Researcher: The target is the ArnR1-like winged helix-turn-helix domain-containing protein from Pseudaminobacter salicylatoxidans.

Target sequence: MDCIFPHEVEALEMLAGLRPRTSDAWIKLCLENLSREGLCTEGPNYRLTQAGKAYLTLVIGSLQPES

Starting nanobody, numbered sequentially along the chain: QVQLVESGGGLVQPGGSLRLSCAASGSIVSNNDHGWYRQAPGKQRELVAHILSSGRTLYADSVKGRFTISRDNAKNTVYLQMNSLKPEDTAVYYCNEFSGSDSESYLEWLRGIVSWGQGTQVTVSS

Predicted starting complex, target first:
Amino acid sequence: MDCIFPHEVEALEMLAGLRPRTSDAWIKLCLENLSREGLCTEGPNYRLTQAGKAYLTLVIGSLQPES
Amino acid sequence: QVQLVESGGGLVQPGGSLRLSCAASGSIVSNNDHGWYRQAPGKQRELVAHILSSGRTLYADSVKGRFTISRDNAKNTVYLQMNSLKPEDTAVYYCNEFSGSDSESYLEWLRGIVSWGQGTQVTVSS
Repeated sequence: MDCIFPHEVEALEMLAGLRPRTSDAWIKLCLENLSREGLCTEGPNYRLTQAGKAYLTLVIGSLQPES
Repeated sequence: QVQLVESGGGLVQPGGSLRLSCAASGSIVSNNDHGWYRQAPGKQRELVAHILSSGRTLYADSVKGRFTISRDNAKNTVYLQMNSLKPEDTAVYYCNEFSGSDSESYLEWLRGIVSWGQGTQVTVSS
């Protein structure tokens, strides 16, 4: 099963702490794809890279630091 | 203390081009990530282009193919080349510097970008 666009952003949001984590089967496929693109580190302790943080910010379209 | 000074804004016709400059002091631009942000009246500030210390670049879909972020290490300056400008590109443009690591949380990373200068106005109008 391939990682598709809406799930790729959901995976980034989970790593960012903006979305609850899930153990759904497709999440590992998305994380492996993101790691290949340099947007997160290699597993099993996936973290956003600086590229992943920037990409997520570009995708969500606005800066709203939590107060 | 890092200081970033934006310049190069102005009034330009639709389809025109501008190059914005972000001159840094107190840091070395090749060692850090930088981003260009814009804020139109009544809207929230948004990241439009990002350059990693490695030289990798990332863009918002709205500017992809039209804007290019780059840097000149000899001048310690980050640029935003803006081509094919549209009225919706009208905004104040700001640059920022990011210094952090992969171990930094996303929310910590976002808080590190809250220091803003005065920016440079870009107006695209016929």

Modeller: All structures and binding effects here are model predictions, so experiments might show something different.

Researcher: What happens with H50->Y and L52->V in the binder's CDR2, plus E104->V in CDR3?

Modeller: The modelled interaction gets stronger, making this the best design so far. Y50 rests against target A54, as histidine did. The shorter V52 keeps target A51 but loses Q50, which now hydrogen-bonds to binder D33. Position 104 still bonds to target K53 through its backbone, which needs no acidic side chain. No single mutation can take the credit.

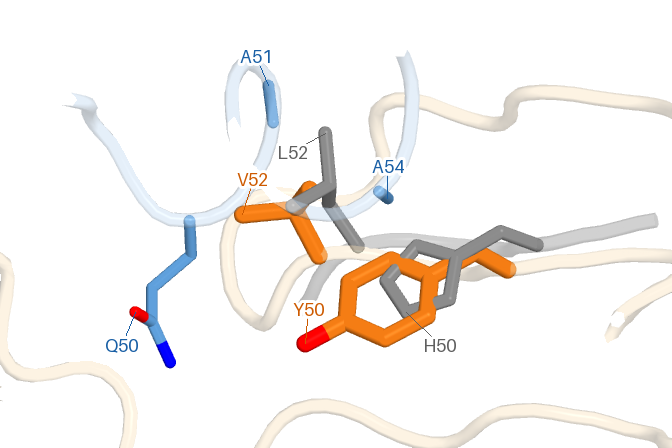
L52->V and H50->Y beside target Q50, A51 and A54, with old side chains gray, new ones orange and target residues blue. Each close-up shows one of several predicted models, with close polar atoms joined by dashes; the text follows the consensus of the predictions, so the two can differ.

Researcher: Building on that, what about S99->R and D102->G in CDR3?

Modeller: The modelled interaction is much weaker, with no reliable pose. S99 had no lasting contact, whereas D102 lay against target T49 and hydrogen-bonded to the backbone of Q50. Glycine removes that side chain and may loosen the loop.

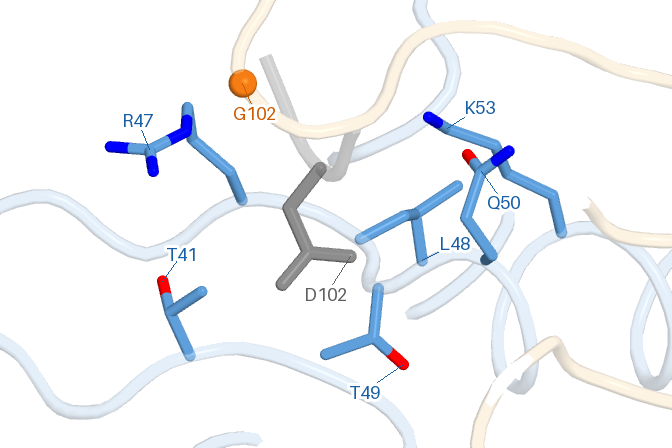
D102->G overlaid on the earlier pose, near target T49, Q50 and K53.

Researcher: And R56->K in CDR2 with D102->S and R111->Q in CDR3?

Modeller: These greatly weaken the modelled interaction. K56 forms a salt bridge with target E37, replacing arginine's hold on the E37 backbone and A51. S102 only grazes target Q50, and position 111 makes no stable contact either way. The new charge pair apparently cannot offset the losses.

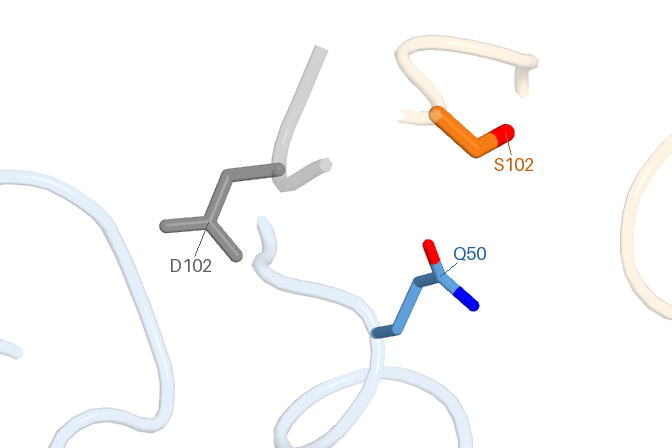
D102->S near target Q50, with the old binder overlaid on the new pose.

Researcher: How do Y50->H and Y59->F in CDR2 fare with Y106->T in CDR3?

Modeller: The modelled interaction weakens sharply, and the binder's placement becomes uncertain. Y106 lay among target A16, L18, L48, K53 and L56 and hydrogen-bonded to T57. Threonine is probably too short to fill that pocket. Y59 hardly reached target L58, though neither CDR2 mutation can be excluded as a cause.

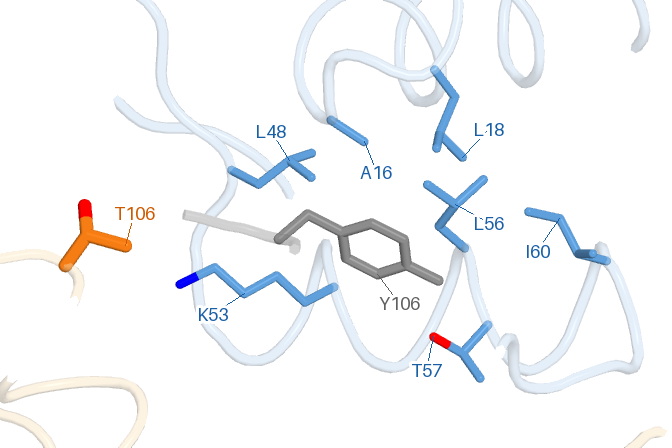
Y106->T overlaid on the earlier pose, among target A16, L18, L48, K53, L56 and T57.

Researcher: What does R56->S do alone?

Modeller: It makes the modelled interaction far weaker. Serine loses both the bond to the target's E37 backbone and the packing on A51, and binder Y37 and I113 part from target L63. Since lysine also missed arginine's contacts, this site seems to suit both its length and its hydrogen-bonding guanidinium group.

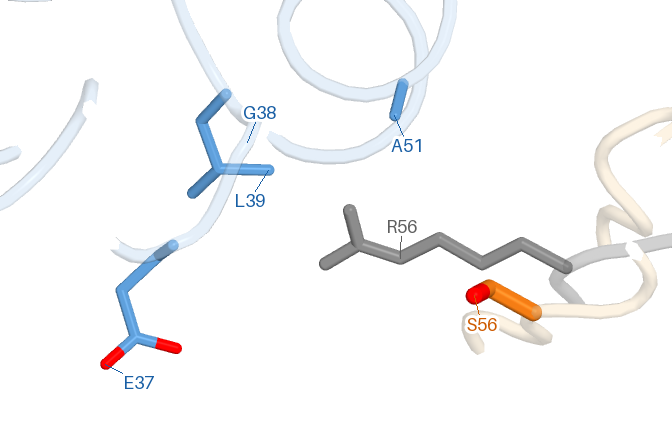
R56->S near target E37, G38, L39 and A51.

Researcher: What about D102->L with V104->A?

Modeller: The modelled interaction loses a great deal of strength. A104 preserves the backbone bond to target K53, but leucine cannot hydrogen-bond as aspartate did and finds no lasting contact. Binder W109 gains a bond to target Q50 while D33 loses its own. I suspect position 102, though it isn't isolated.

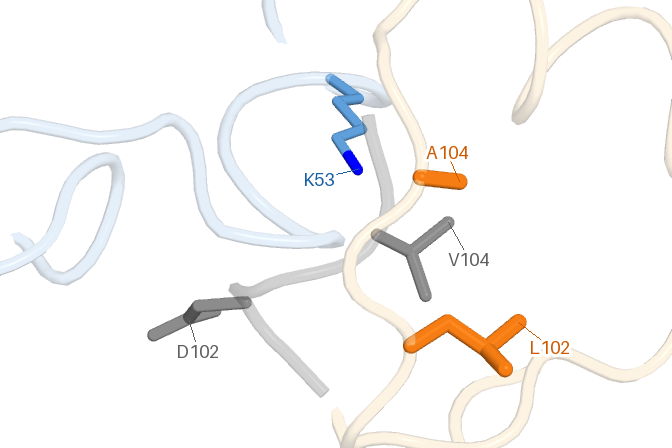
D102->L and V104->A near target K53, with the old binder overlaid on the new pose.

Researcher: Suppose D33->Q in CDR1 comes with S99->P and D102->I?

Modeller: Then the modelled interaction is far weaker, and no pose is convincing. Both aspartates hydrogen-bonded to target Q50, so that residue's polar partners change together. Proline could also distort CDR3.

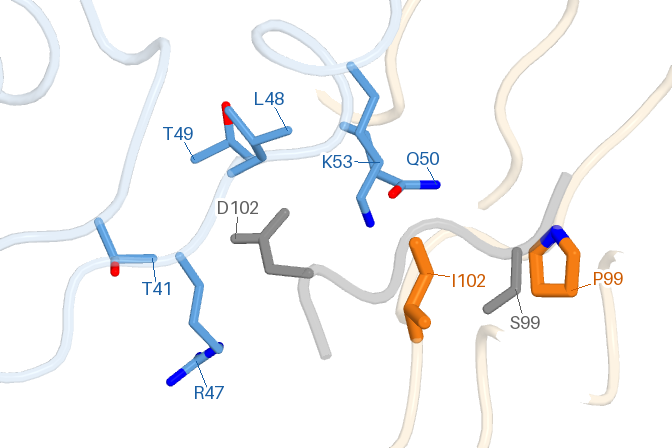
D102->I and S99->P overlaid on the earlier pose, near target T49, Q50 and K53.

Researcher: And V114->N alone, late in CDR3?

Modeller: The modelled interaction strengthens, and this becomes the best design so far. Neither valine nor asparagine has a steady target contact. Elsewhere, binder D102 gains packing on target T41, and binder L110 on target L63. The loop may settle differently, but the contacts don't show why.

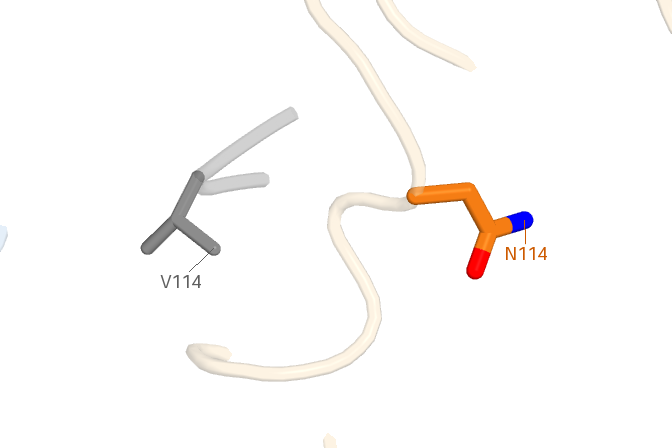
V114->N with the old binder overlaid on the new pose, and no target residue near enough to draw.

Researcher: With N114 kept, what do F98->Y and S99->R in CDR3 do?

Modeller: They give a stronger modelled interaction, and both join the best design so far. F98 only brushed target Q50, while Y98 packs against it, as do binder V52 and D102. D102 leaves target T41 and T49 and takes over from S101 in making a backbone bond to K53. R99 makes no lasting contact, so the credit is uncertain. Its acceptability here does point to D102->G as the earlier pair's problem.

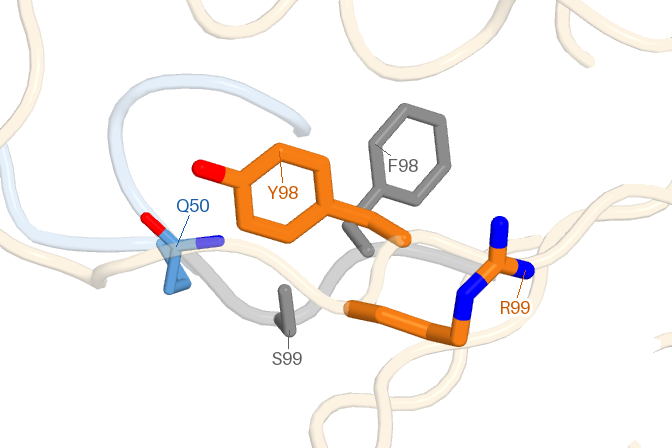
F98->Y and S99->R near target Q50.

Researcher: From there, what about S105->R in CDR3?

Modeller: A much weaker modelled interaction results, without a dependable pose. Serine only skimmed target K53. A bulky positive side chain might repel that lysine or disturb neighbouring binder Y106, but that is inference.

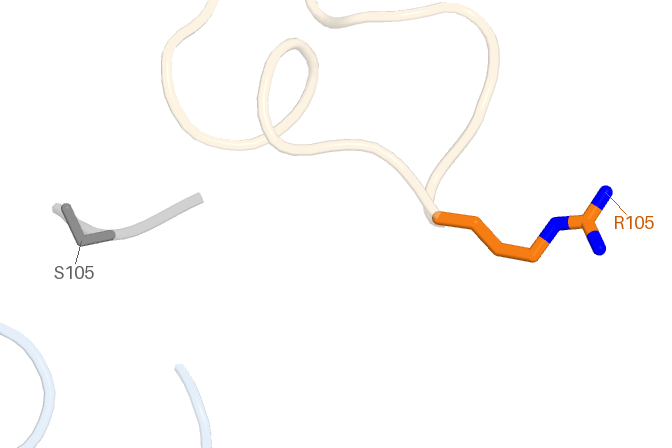
S105->R overlaid on the earlier pose, with no target residue near enough to draw.

Researcher: What happens with just Y106->F?

Modeller: The modelled interaction gets far weaker. Phenylalanine packs against the same pocket residues, but lacks the hydroxyl that bonded to target T57. Binder V52 and Y98 also slip off target Q50. The ring alone seems insufficient, perhaps because the hydrogen bond fixes its position.

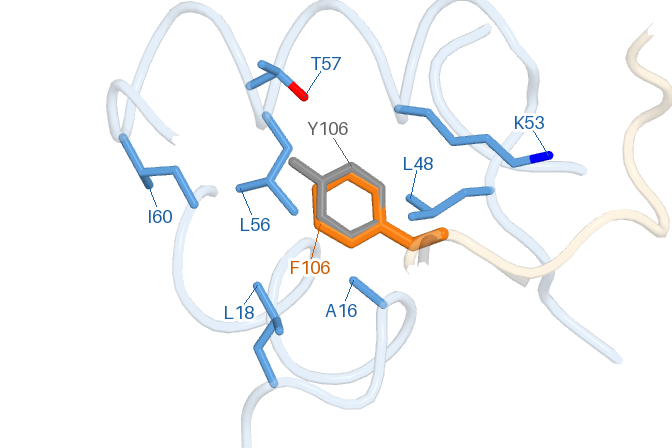
Y106->F among target A16, L18, L48, K53, L56 and T57.

Researcher: And Y50->L in CDR2 together with S101->R in CDR3?

Modeller: Together they leave the modelled interaction much weaker. L50 still meets target A54, and R101 makes a backbone bond to K53 where serine merely grazed Q50. However, binder Y98 loses target Q50, binder D102 its backbone bond to R47, and binder R45 its packing on L63. Either mutation could be responsible.

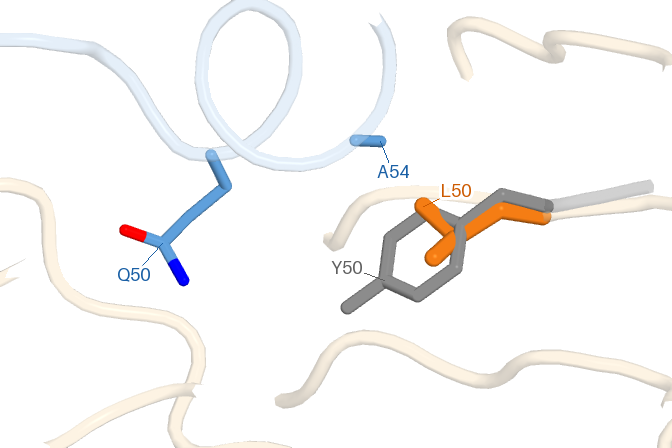
Y50->L beside target Q50 and A54.

Researcher: How about Y50->E, Y59->L and Y106->F?

Modeller: The modelled interaction drops steeply in strength, and the pose is unresolved. Glutamate would put a charge against the nonpolar target A54, though losing Y106's hydroxyl could account for the result by itself.

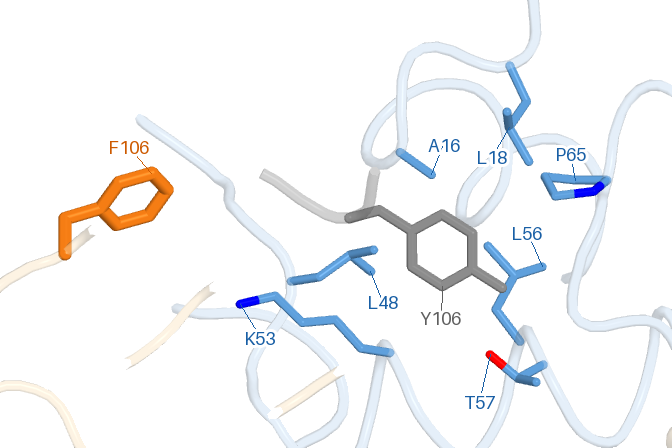
Y106->F overlaid on the earlier pose, near target A16, L18, L48, K53, L56 and T57.

Researcher: And Y59->L, S105->I and Y106->F?

Modeller: Again the modelled interaction is far weaker, with no trustworthy placement. Y59 and S105 had only marginal contact with target L58 and K53, respectively. Their replacements don't compensate for F106, and their own effects remain unknown.

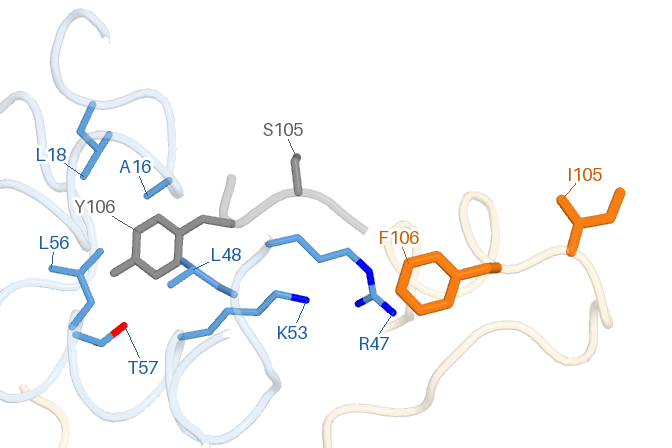
Y106->F and S105->I overlaid on the earlier pose, near target L18, L48, K53 and T57.

Researcher: What if Y50->H accompanies Y106->F?

Modeller: That variant's modelled interaction is much weaker too. H50 keeps target A54 and F106 occupies the pocket, but the T57 bond is missing. Binder D33 also loses its bond to target Q50. That bond first appeared alongside Y50, hinting that this tyrosine supports it.

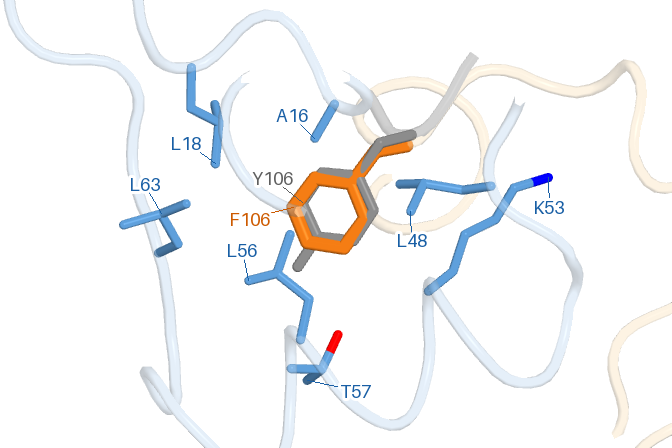
Y106->F near target A16, L18, L48, K53, L56 and T57.

Researcher: What does L107->R in CDR3 do?

Modeller: The modelled interaction is essentially unchanged, so leucine stays. It lightly touched target L18 and P65, whereas arginine hydrogen-bonds to the backbone of G17. This position seems peripheral enough to accept either.

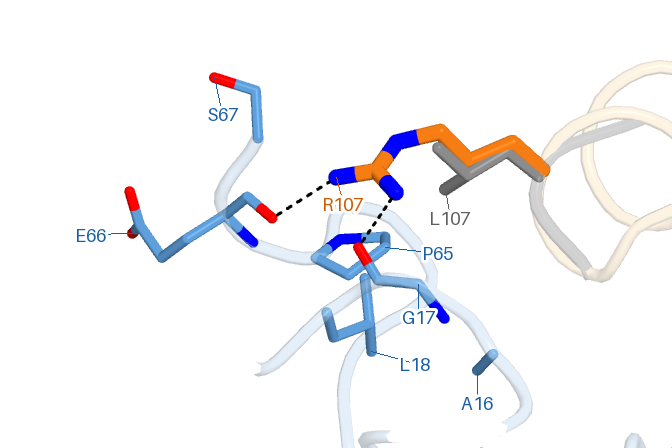
L107->R near target G17, L18 and P65.

Researcher: Which design comes out best overall?

Modeller: The one carrying H50->Y, L52->V, F98->Y, S99->R, E104->V and V114->N. Its modelled interaction is far stronger than the starting design's, and its interface is predicted with confidence.

Final sequence: QVQLVESGGGLVQPGGSLRLSCAASGSIVSNNDHGWYRQAPGKQRELVAYIVSSGRTLYADSVKGRFTISRDNAKNTVYLQMNSLKPEDTAVYYCNEYRGSDSVSYLEWLRGINSWGQGTQVTVSS

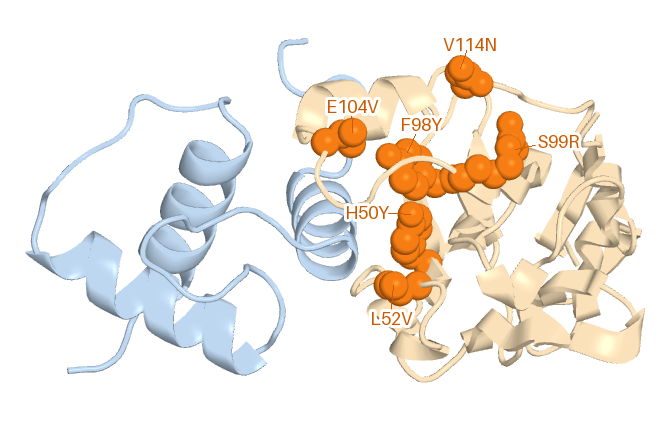
The final complex, with the target pale blue, the binder pale orange and side chains that differ from the start as orange spheres.

Researcher: What does this target want from a binder?

Modeller: The predictions favor tyrosine at binder position 106, with its ring among target A16, L18, L48, K53 and L56 and its hydroxyl bonded to T57. They also favor arginine at 56, reaching the target's E37 backbone. Aspartate at 102 looks important, although it never changes alone.

Around target Q50, the favored arrangement combines a hydrogen bond from binder D33 with packing from V52 and Y98, while the CDR3 backbone bonds to target K53. Aromatic and aliphatic binder residues, including L47, Y50, L58 and W109, cover the target helix from A51 to L58. Binder Y37, L110 and W116 gather around target L63.

The predictions argue against removing Y106's hydroxyl, shortening R56, replacing D102 or putting arginine at 105. A new salt bridge or hydrogen bond is not enough here when established contacts are lost with it.